Designing an antibody against a DUF4124 domain-containing protein

The surface this antibody covers on its target, a DUF4124 domain-containing protein, combines a stretch of beta strands with several loops. The strands offer small hydrophobic side chains, while the loops present aromatic rings and a pair of neighbouring acidic residues.

Target sequence: MLSSLLTSALALALLAGPAPGWDGVYSYTQDGGRTAGGSPILVTWRLTLKGEACEFHGEGFQTLETFQCTAHATPQGLEVRFLRYPPPATGNRFGVEVYKPGAPLFTLSRLQGRVLTRWTGFVPDEGVARSPAPYLKKVK

Starting antibody Fv: VH: QVQLQESGPGLVKPSETLSLTCTVSGFPIPQFFWHWVRQAPGKGLEWLGVILGYRITNYNTPFTSRLTISVDTSKNQFSLKLSSVTAADTAVYYCARFSPFGSAHWGQGTLVTVSS VL: EIVLTQSPDFQSVTPKEKVTITCRASQSLSGGLHWYQQKPDQSPKLLIKHVSTLVSGIPSRFSGSGSGTDFTLTINSLEAEDAATYYCQQNDYLTSTFGQGTKLEIK

A model of the two together, with the target as the first chain:
Amino acid sequence: MLSSLLTSALALALLAGPAPGWDGVYSYTQDGGRTAGGSPILVTWRLTLKGEACEFHGEGFQTLETFQCTAHATPQGLEVRFLRYPPPATGNRFGVEVYKPGAPLFTLSRLQGRVLTRWTGFVPDEGVARSPAPYLKKVK
Amino acid sequence: QVQLQESGPGLVKPSETLSLTCTVSGFPIPQFFWHWVRQAPGKGLEWLGVILGYRITNYNTPFTSRLTISVDTSKNQFSLKLSSVTAADTAVYYCARFSPFGSAHWGQGTLVTVSS
Amino acid sequence: EIVLTQSPDFQSVTPKEKVTITCRASQSLSGGLHWYQQKPDQSPKLLIKHVSTLVSGIPSRFSGSGSGTDFTLTINSLEAEDAATYYCQQNDYLTSTFGQGTKLEIK
């Protein structure tokens, strides 16, 4: 029932002065230096938000993941929840269904104008803090 | 912080199945790769296998017929079963996490003795 | 199947000397190459990650180098507490392999 068209139709109706929100593109890059062969050990996570629809993509060293997701308002900001793997896939690149539809992935909040990420059901690497911190940063 | 802890019987009779569990705190198991490594007394480190999520496994070639690694996501645990054990399977068994970024987390290890 | 061969298997060393341990891979590595120290009755301790990156808290007398198939762990000015067995490890995301180990003893 709810779709990106509903989000687009609402946004179109409000083009003259849409309220501030979370829409945009957010990025976080993990940097582990270089391999033995000199290749960079980099993984970039990108969150694209448009209304309640989103996509979360990770690409880089030993990493290729894409989740379709949904964004849900909370008192503290926004909760991003797993929706599906992009069709026709039903799991990650290894065929594993790590998340069920509706599973929380992470939250976004704001503190003094900065976007903070709290990793919940998704964690980029064990080296990140599980408390709110400035991981995902708005780039568009 | 990630913590891993092995548990299971320290003594197993020959021909039976060695069974160990690793309890993971601080991280969700289905998202990462989880390893078992062992070390026989006076010997080097021997990689046994890995599991991703709850069903994608890869085992070191000598163990493919005897080894099963599995996950219980509700308990955030992954487990090792090694069937038809002999005295040669006496070792300290470690569960471990090896990150693509190079960090490593090891359990404290548990000695399993195979003795008649 | 990747095999890591360390050299030497064993070395008796004097404190303050420079120690070099080598690790040779049977084929070029596309993943990680790491170095561990293990003392009796302890879990392996990571020293060097991704060839040359010193792990936080490890003394600067430890360093790593190499590329392709040939890798080196160096202990510059050995200390008594460095008596241990040392392992190289390769990781790609589907496998891990350890060298056979190099035992260092203090003379």

Every structure and binding outcome here is computed, and none is measured in an experiment. Antibody residues are marked VH or VL and numbered sequentially along each chain, and unmarked residues belong to the target. Each candidate is built on the best design so far and compared with it.

1. Does VH S99N+F101S make the antibody stickier to the target? Result: No, it is predicted to be far less sticky. Originally, VH Ser99 hydrogen bonds to Asp125, and VH Phe101 rests against Gln30, Gly32, Ile41, Val43 and Asp125. The mutant cannot be placed reliably on the target. Losing the ring is a plausible cause, though the two mutations are not separated.

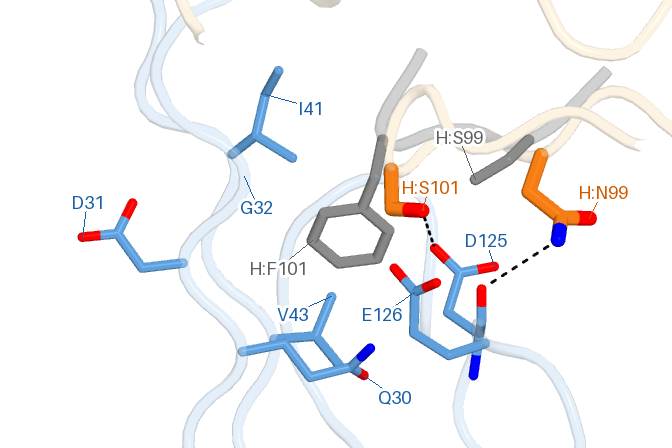
VH S99N+F101S near Gln30, Ile41, Val43 and Asp125, with old side chains in gray, new ones in orange and target residues in blue. These views use one predicted model apiece and draw its polar contacts as dashes; a bond that most other predictions lack is treated as absent in the text.

2. If only improved binding earns a place, does VH F27K+I56E qualify? Result: It doesn't; predicted binding drops sharply. VH Phe27 lies against Val123, Asp125 and Glu126, whereas lysine offers just a hydrogen bond to the Asp125 backbone. VH Ile56 covers Phe94 and Val96, which glutamate only grazes. Trading hydrophobic contact for charge probably costs more than the new polar contacts return.

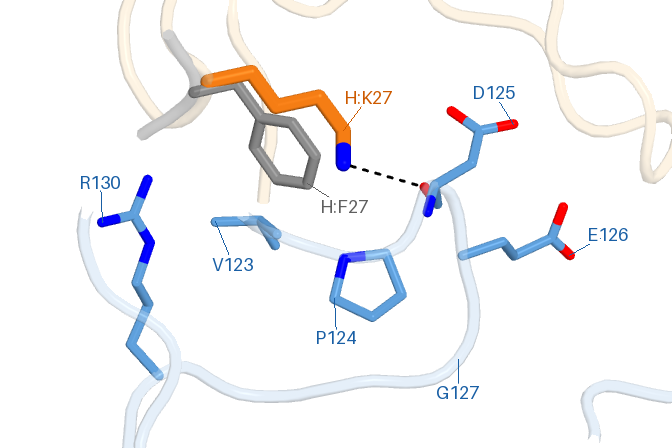
VH F27K beside Val123, Asp125, Glu126 and Arg130.

3. Is VH P100I + VL D92L a help, a hindrance or neither? Result: A predicted help, and both mutations carry forward. VH Pro100 touches Phe61, while VH Ile100 presses against Asp125 and hydrogen bonds to it through the backbone. Proline lacks a backbone NH, so supplying one may explain the gain. VL residue 92 hardly reaches Gln62 in either form, but a contribution from it cannot be excluded.

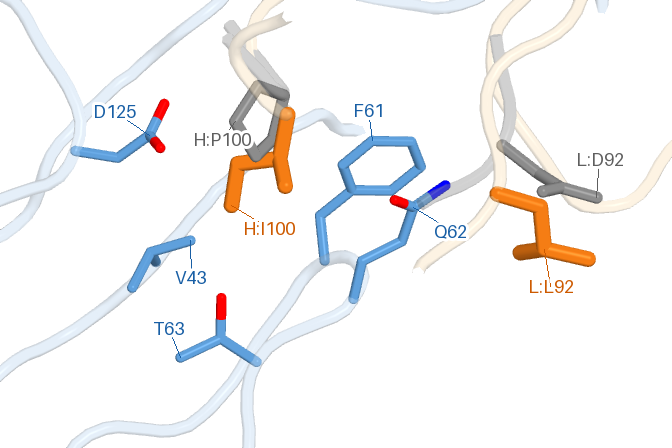
VH P100I + VL D92L with Phe61, Gln62 and Asp125.

4. What is the expected outcome of VH P28N+Q31F? Result: Probably diminished binding. VH Gln31 hydrogen bonds to Tyr99 and the Val123 backbone, and phenylalanine can do neither, although it contacts Glu65 and Phe122. VH Asn28 also gives up proline's contact with Val123. Both mutations seem to loosen the hold around that valine.

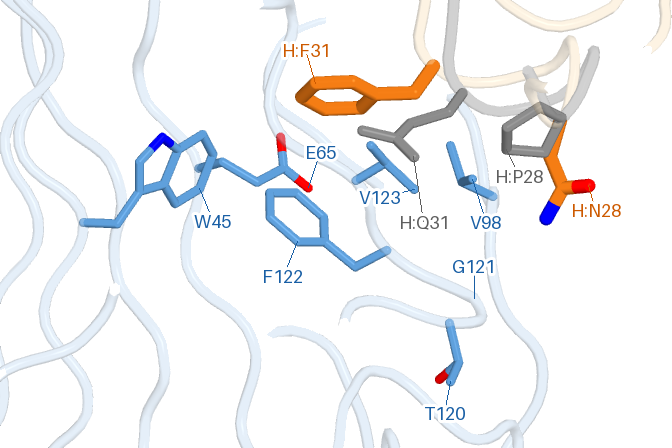
VH P28N+Q31F among Glu65, Gly121, Phe122 and Val123.

5. Does VH R97Y+F101H give a stickier antibody? Result: No, a much less sticky one, by prediction. VH Arg97 forms a salt bridge with Asp125, but tyrosine engages Glu126 instead, and VH Ile100 loses Asp125 too. VH His101 hydrogen bonds to Gln30 yet no longer meets Gly32, Ile41 or Glu126. The smaller, more polar ring may suit the strands poorly, though either mutation could be responsible.

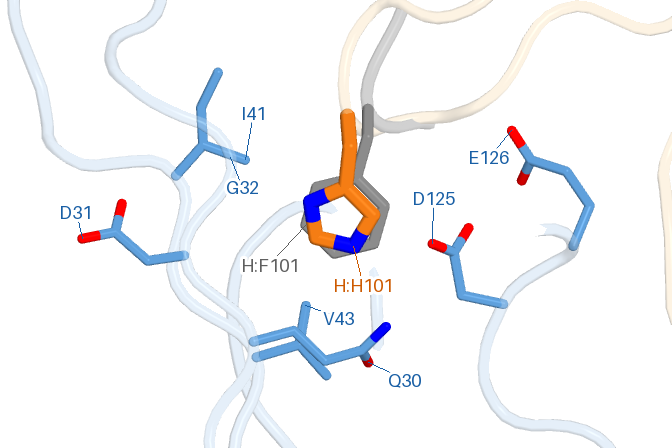
VH F101H with Gln30, Gly32, Ile41 and Val43.

6. Does VH F101Y + VL L94Y qualify as an improvement? Result: It doesn't; computed binding is flat, so neither is kept. VH Tyr101 retains phenylalanine's contacts and adds a hydrogen bond to Gln30, with no evident net benefit. VL Leu94 only brushes the target's Phe94, and tyrosine in its place finds no lasting partner.

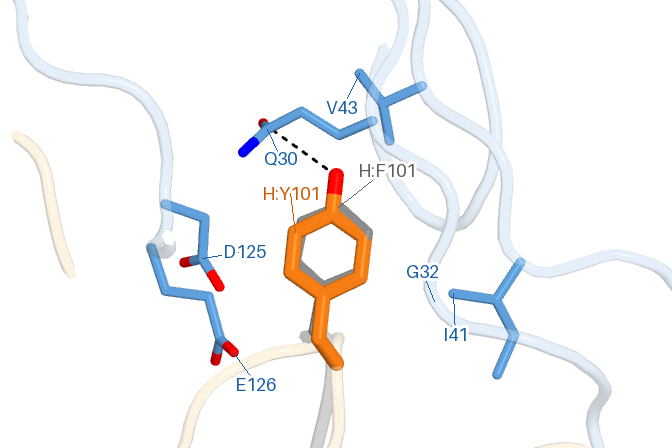
VH F101Y with Gln30, Ile41, Val43 and Asp125.

7. What is the verdict on VH R55Y + VL L92F: help, hindrance or neither? Result: Neither, really, in predicted binding. VH Tyr55 hydrogen bonds to the backbone of Gly95, and VL Phe92 settles against Gln62, where the previous side chains made only glancing contact. The added contacts don't explain the flat outcome, and the pair is set aside.

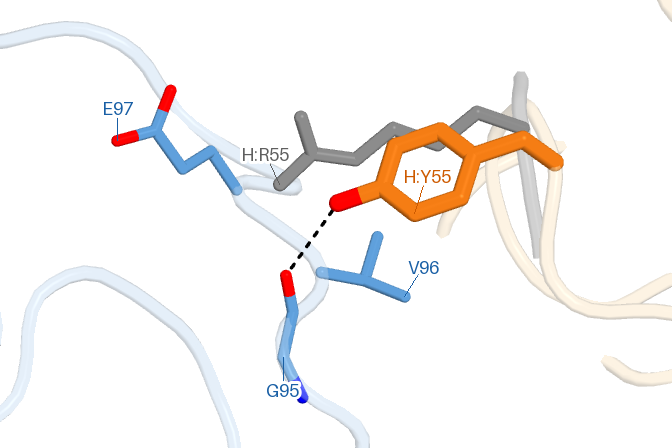
VH R55Y beside Gly95, Val96 and Glu97.

8. What should we expect from VH F33W+F101N? Result: Greatly diminished binding is predicted. VH Trp33 contacts the target's Phe94, as phenylalanine did. VH Asn101, however, makes only a backbone hydrogen bond to Asp125 and abandons the strands. As in candidate 1, removing this ring is the likelier cause.

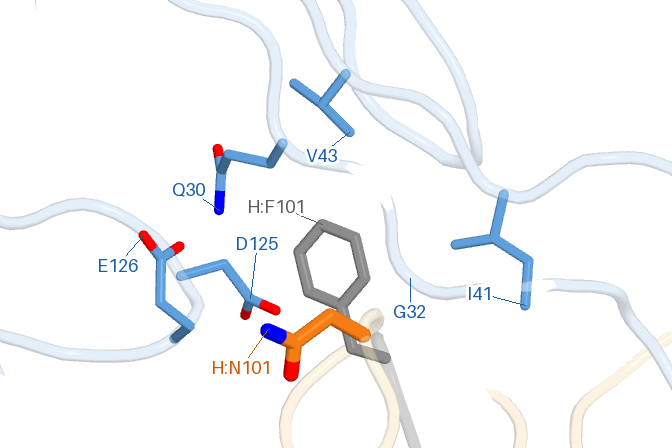
VH F101N with Gln30, Ile41, Val43 and Asp125.

9. Is the antibody stickier with VH Q31N + VL Y93R? Result: No, it is modelled as less sticky. VH Asn31, one carbon shorter than glutamine, keeps the bond to Tyr99 but loses Phe122 and Val123. VL Arg93 bonds to the Gln62 backbone but lacks tyrosine's contacts with the target's Arg93 and Phe94. Reach may matter at the first site, and a flat ring at the second.

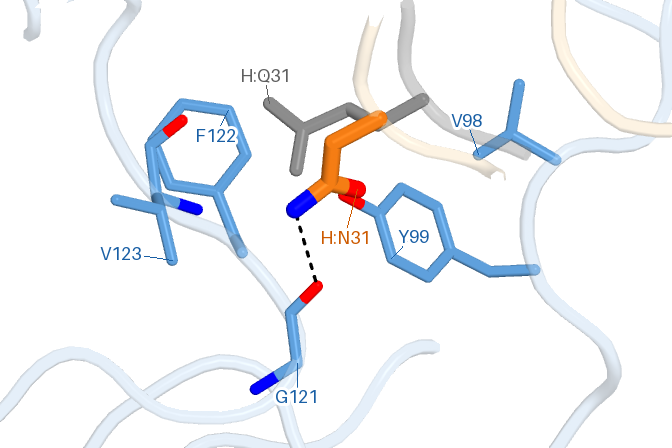
VH Q31N near Tyr99, Phe122 and Val123.

10. With room only for improvements, does VH P30F+F101Y qualify? Result: It doesn't; predicted binding falls steeply. VH Phe30 leans on Val98, which proline scarcely reached. VH Tyr101 again bonds to Gln30 but now misses Gly32 and Glu126, while VH Arg97 and VH Ile100 lose hydrogen bonds to Asp125. Since candidate 6 tolerates this tyrosine, suspicion falls on the bulky VH Phe30 or on the combination.

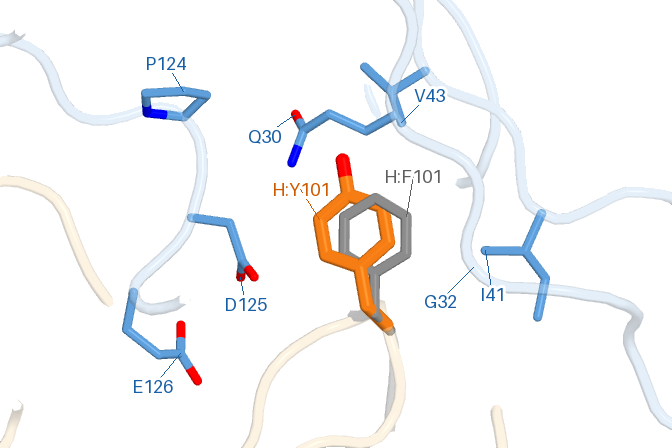
VH F101Y with Gln30, Gly32, Asp125 and Glu126.

11. Does VH L52Y help, hinder or do neither? Result: It helps predicted binding and is carried forward. Tyrosine preserves leucine's contacts with the target's Phe94 and Val96 and adds a hydrogen bond to Asn92. This lone mutation earns the credit, probably because its ring suits the hydrophobic patch while its hydroxyl reaches a polar neighbour.

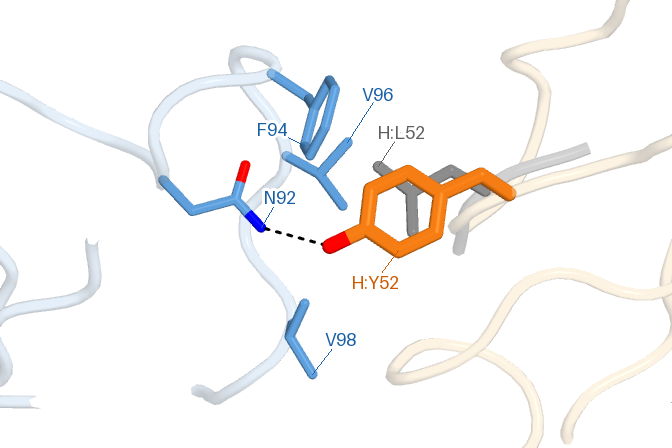
VH L52Y with target residues Asn92, Phe94 and Val96.

12. What is the expected effect of VH P30L+R97T? Result: Probably unchanged binding, so the best design so far stands. VH Leu30 meets Val98 more fully than proline does. VH Thr97 trades arginine's bonds to Asp125 for a hydrogen bond to Glu126, and VH Ile100 also lets go of Asp125. New contacts around Glu126 may compensate, which suggests these Asp125 bonds are replaceable.

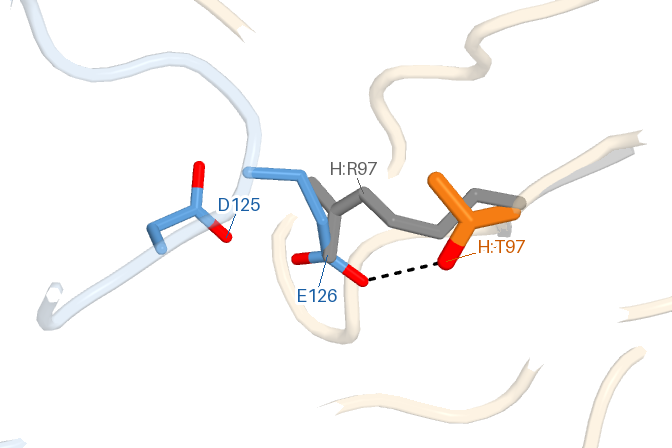
VH R97T beside Asp125 and Glu126.

13. Does VL L92F+L94F make the antibody stickier? Result: Yes, it is predicted to be stickier, and both mutations stay. VL Phe92 rests on Gln62 and VL Phe94 on the target's Phe94, where the leucines made little or no contact. VH Tyr54 also gains contact with Val98. VL L92F brought no gain in candidate 7, which hints that the new meeting of rings matters more, but neither mutation is tested alone.

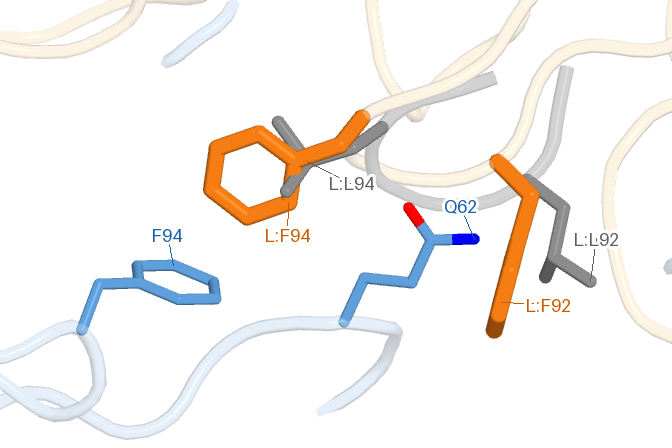
VL L92F+L94F with target residues Gln62 and Phe94.

14. Does VH P28E + VL K49R make the cut? Result: It doesn't; computed binding goes down. VH Glu28 loses proline's contact with Val123 and finds no stable replacement. In the framework, VL Lys49 has a salt bridge to Glu126, whereas arginine bonds to the Gly32 backbone instead. Either loss could matter, and keeping a charge evidently need not keep its partner.

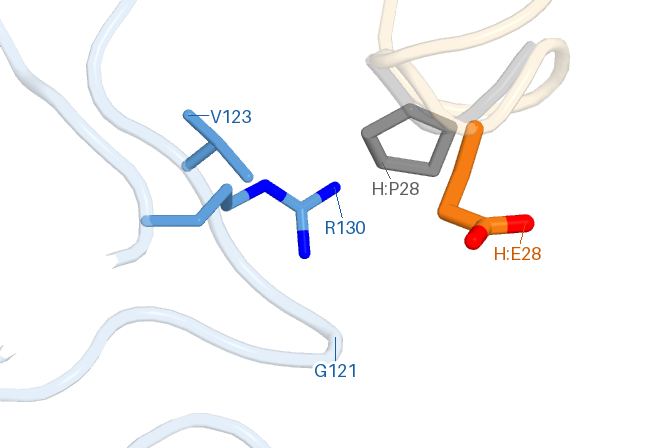
VH P28E near Gly121, Val123 and Arg130.

15. Is VH Y52L+I100P a help, a hindrance or neither? Result: A major hindrance to predicted binding. Restoring these starting residues removes the hydrogen bonds to Asn92 and Asp125, along with their packing against Val96 and Asp125. VH Tyr54 also loses Val98. The reversal supports the readings of candidates 3 and 11.

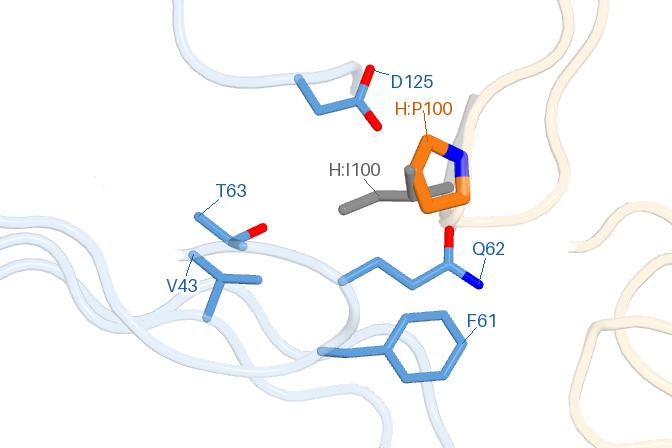
VH I100P with Phe61, Gln62 and Asp125.

The best design overall is candidate 13, which carries VH L52Y+P100I and VL D92F+L94F relative to the start. It is predicted to bind far better than the starting antibody, and its interface is modelled with confidence.

Final sequence: VH: QVQLQESGPGLVKPSETLSLTCTVSGFPIPQFFWHWVRQAPGKGLEWLGVIYGYRITNYNTPFTSRLTISVDTSKNQFSLKLSSVTAADTAVYYCARFSIFGSAHWGQGTLVTVSS VL: EIVLTQSPDFQSVTPKEKVTITCRASQSLSGGLHWYQQKPDQSPKLLIKHVSTLVSGIPSRFSGSGSGTDFTLTINSLEAEDAATYYCQQNFYFTSTFGQGTKLEIK

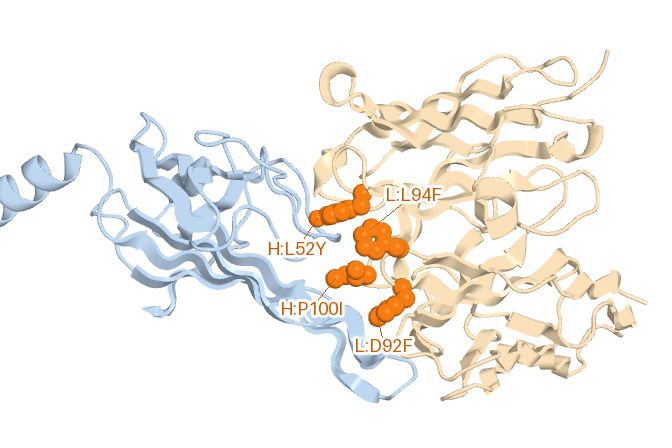
The whole final complex, with the target in pale blue, the antibody in pale orange and side chains that differ from the start as orange spheres.

So what does this target want? On the strands, the predictions favor a large aromatic ring at VH 101, phenylalanine or perhaps tyrosine, over Ile41 and Val43. Around the target's Phe94 they favor more rings: VH Phe33, VL Tyr93, VL Phe94 and VH Tyr52, which also bonds to Asn92. Nearby, VL Phe92 covers Gln62.

At Asp125 and Glu126, the predictions favor hydrogen bond donors and positive charges, supplied by the VH Ile100 backbone, VH Ser99, VL Lys49 and the apparently replaceable VH Arg97. Val123 is served by nonpolar VH Phe27 and VH Pro28 and by the long, polar VH Gln31.

Judging from paired mutations, the predictions disfavor smaller polar residues at VH 101, proline at VH 100, a bulky ring at VH 30, and charges in place of the hydrophobic contacts at VH 27, 28 and 56.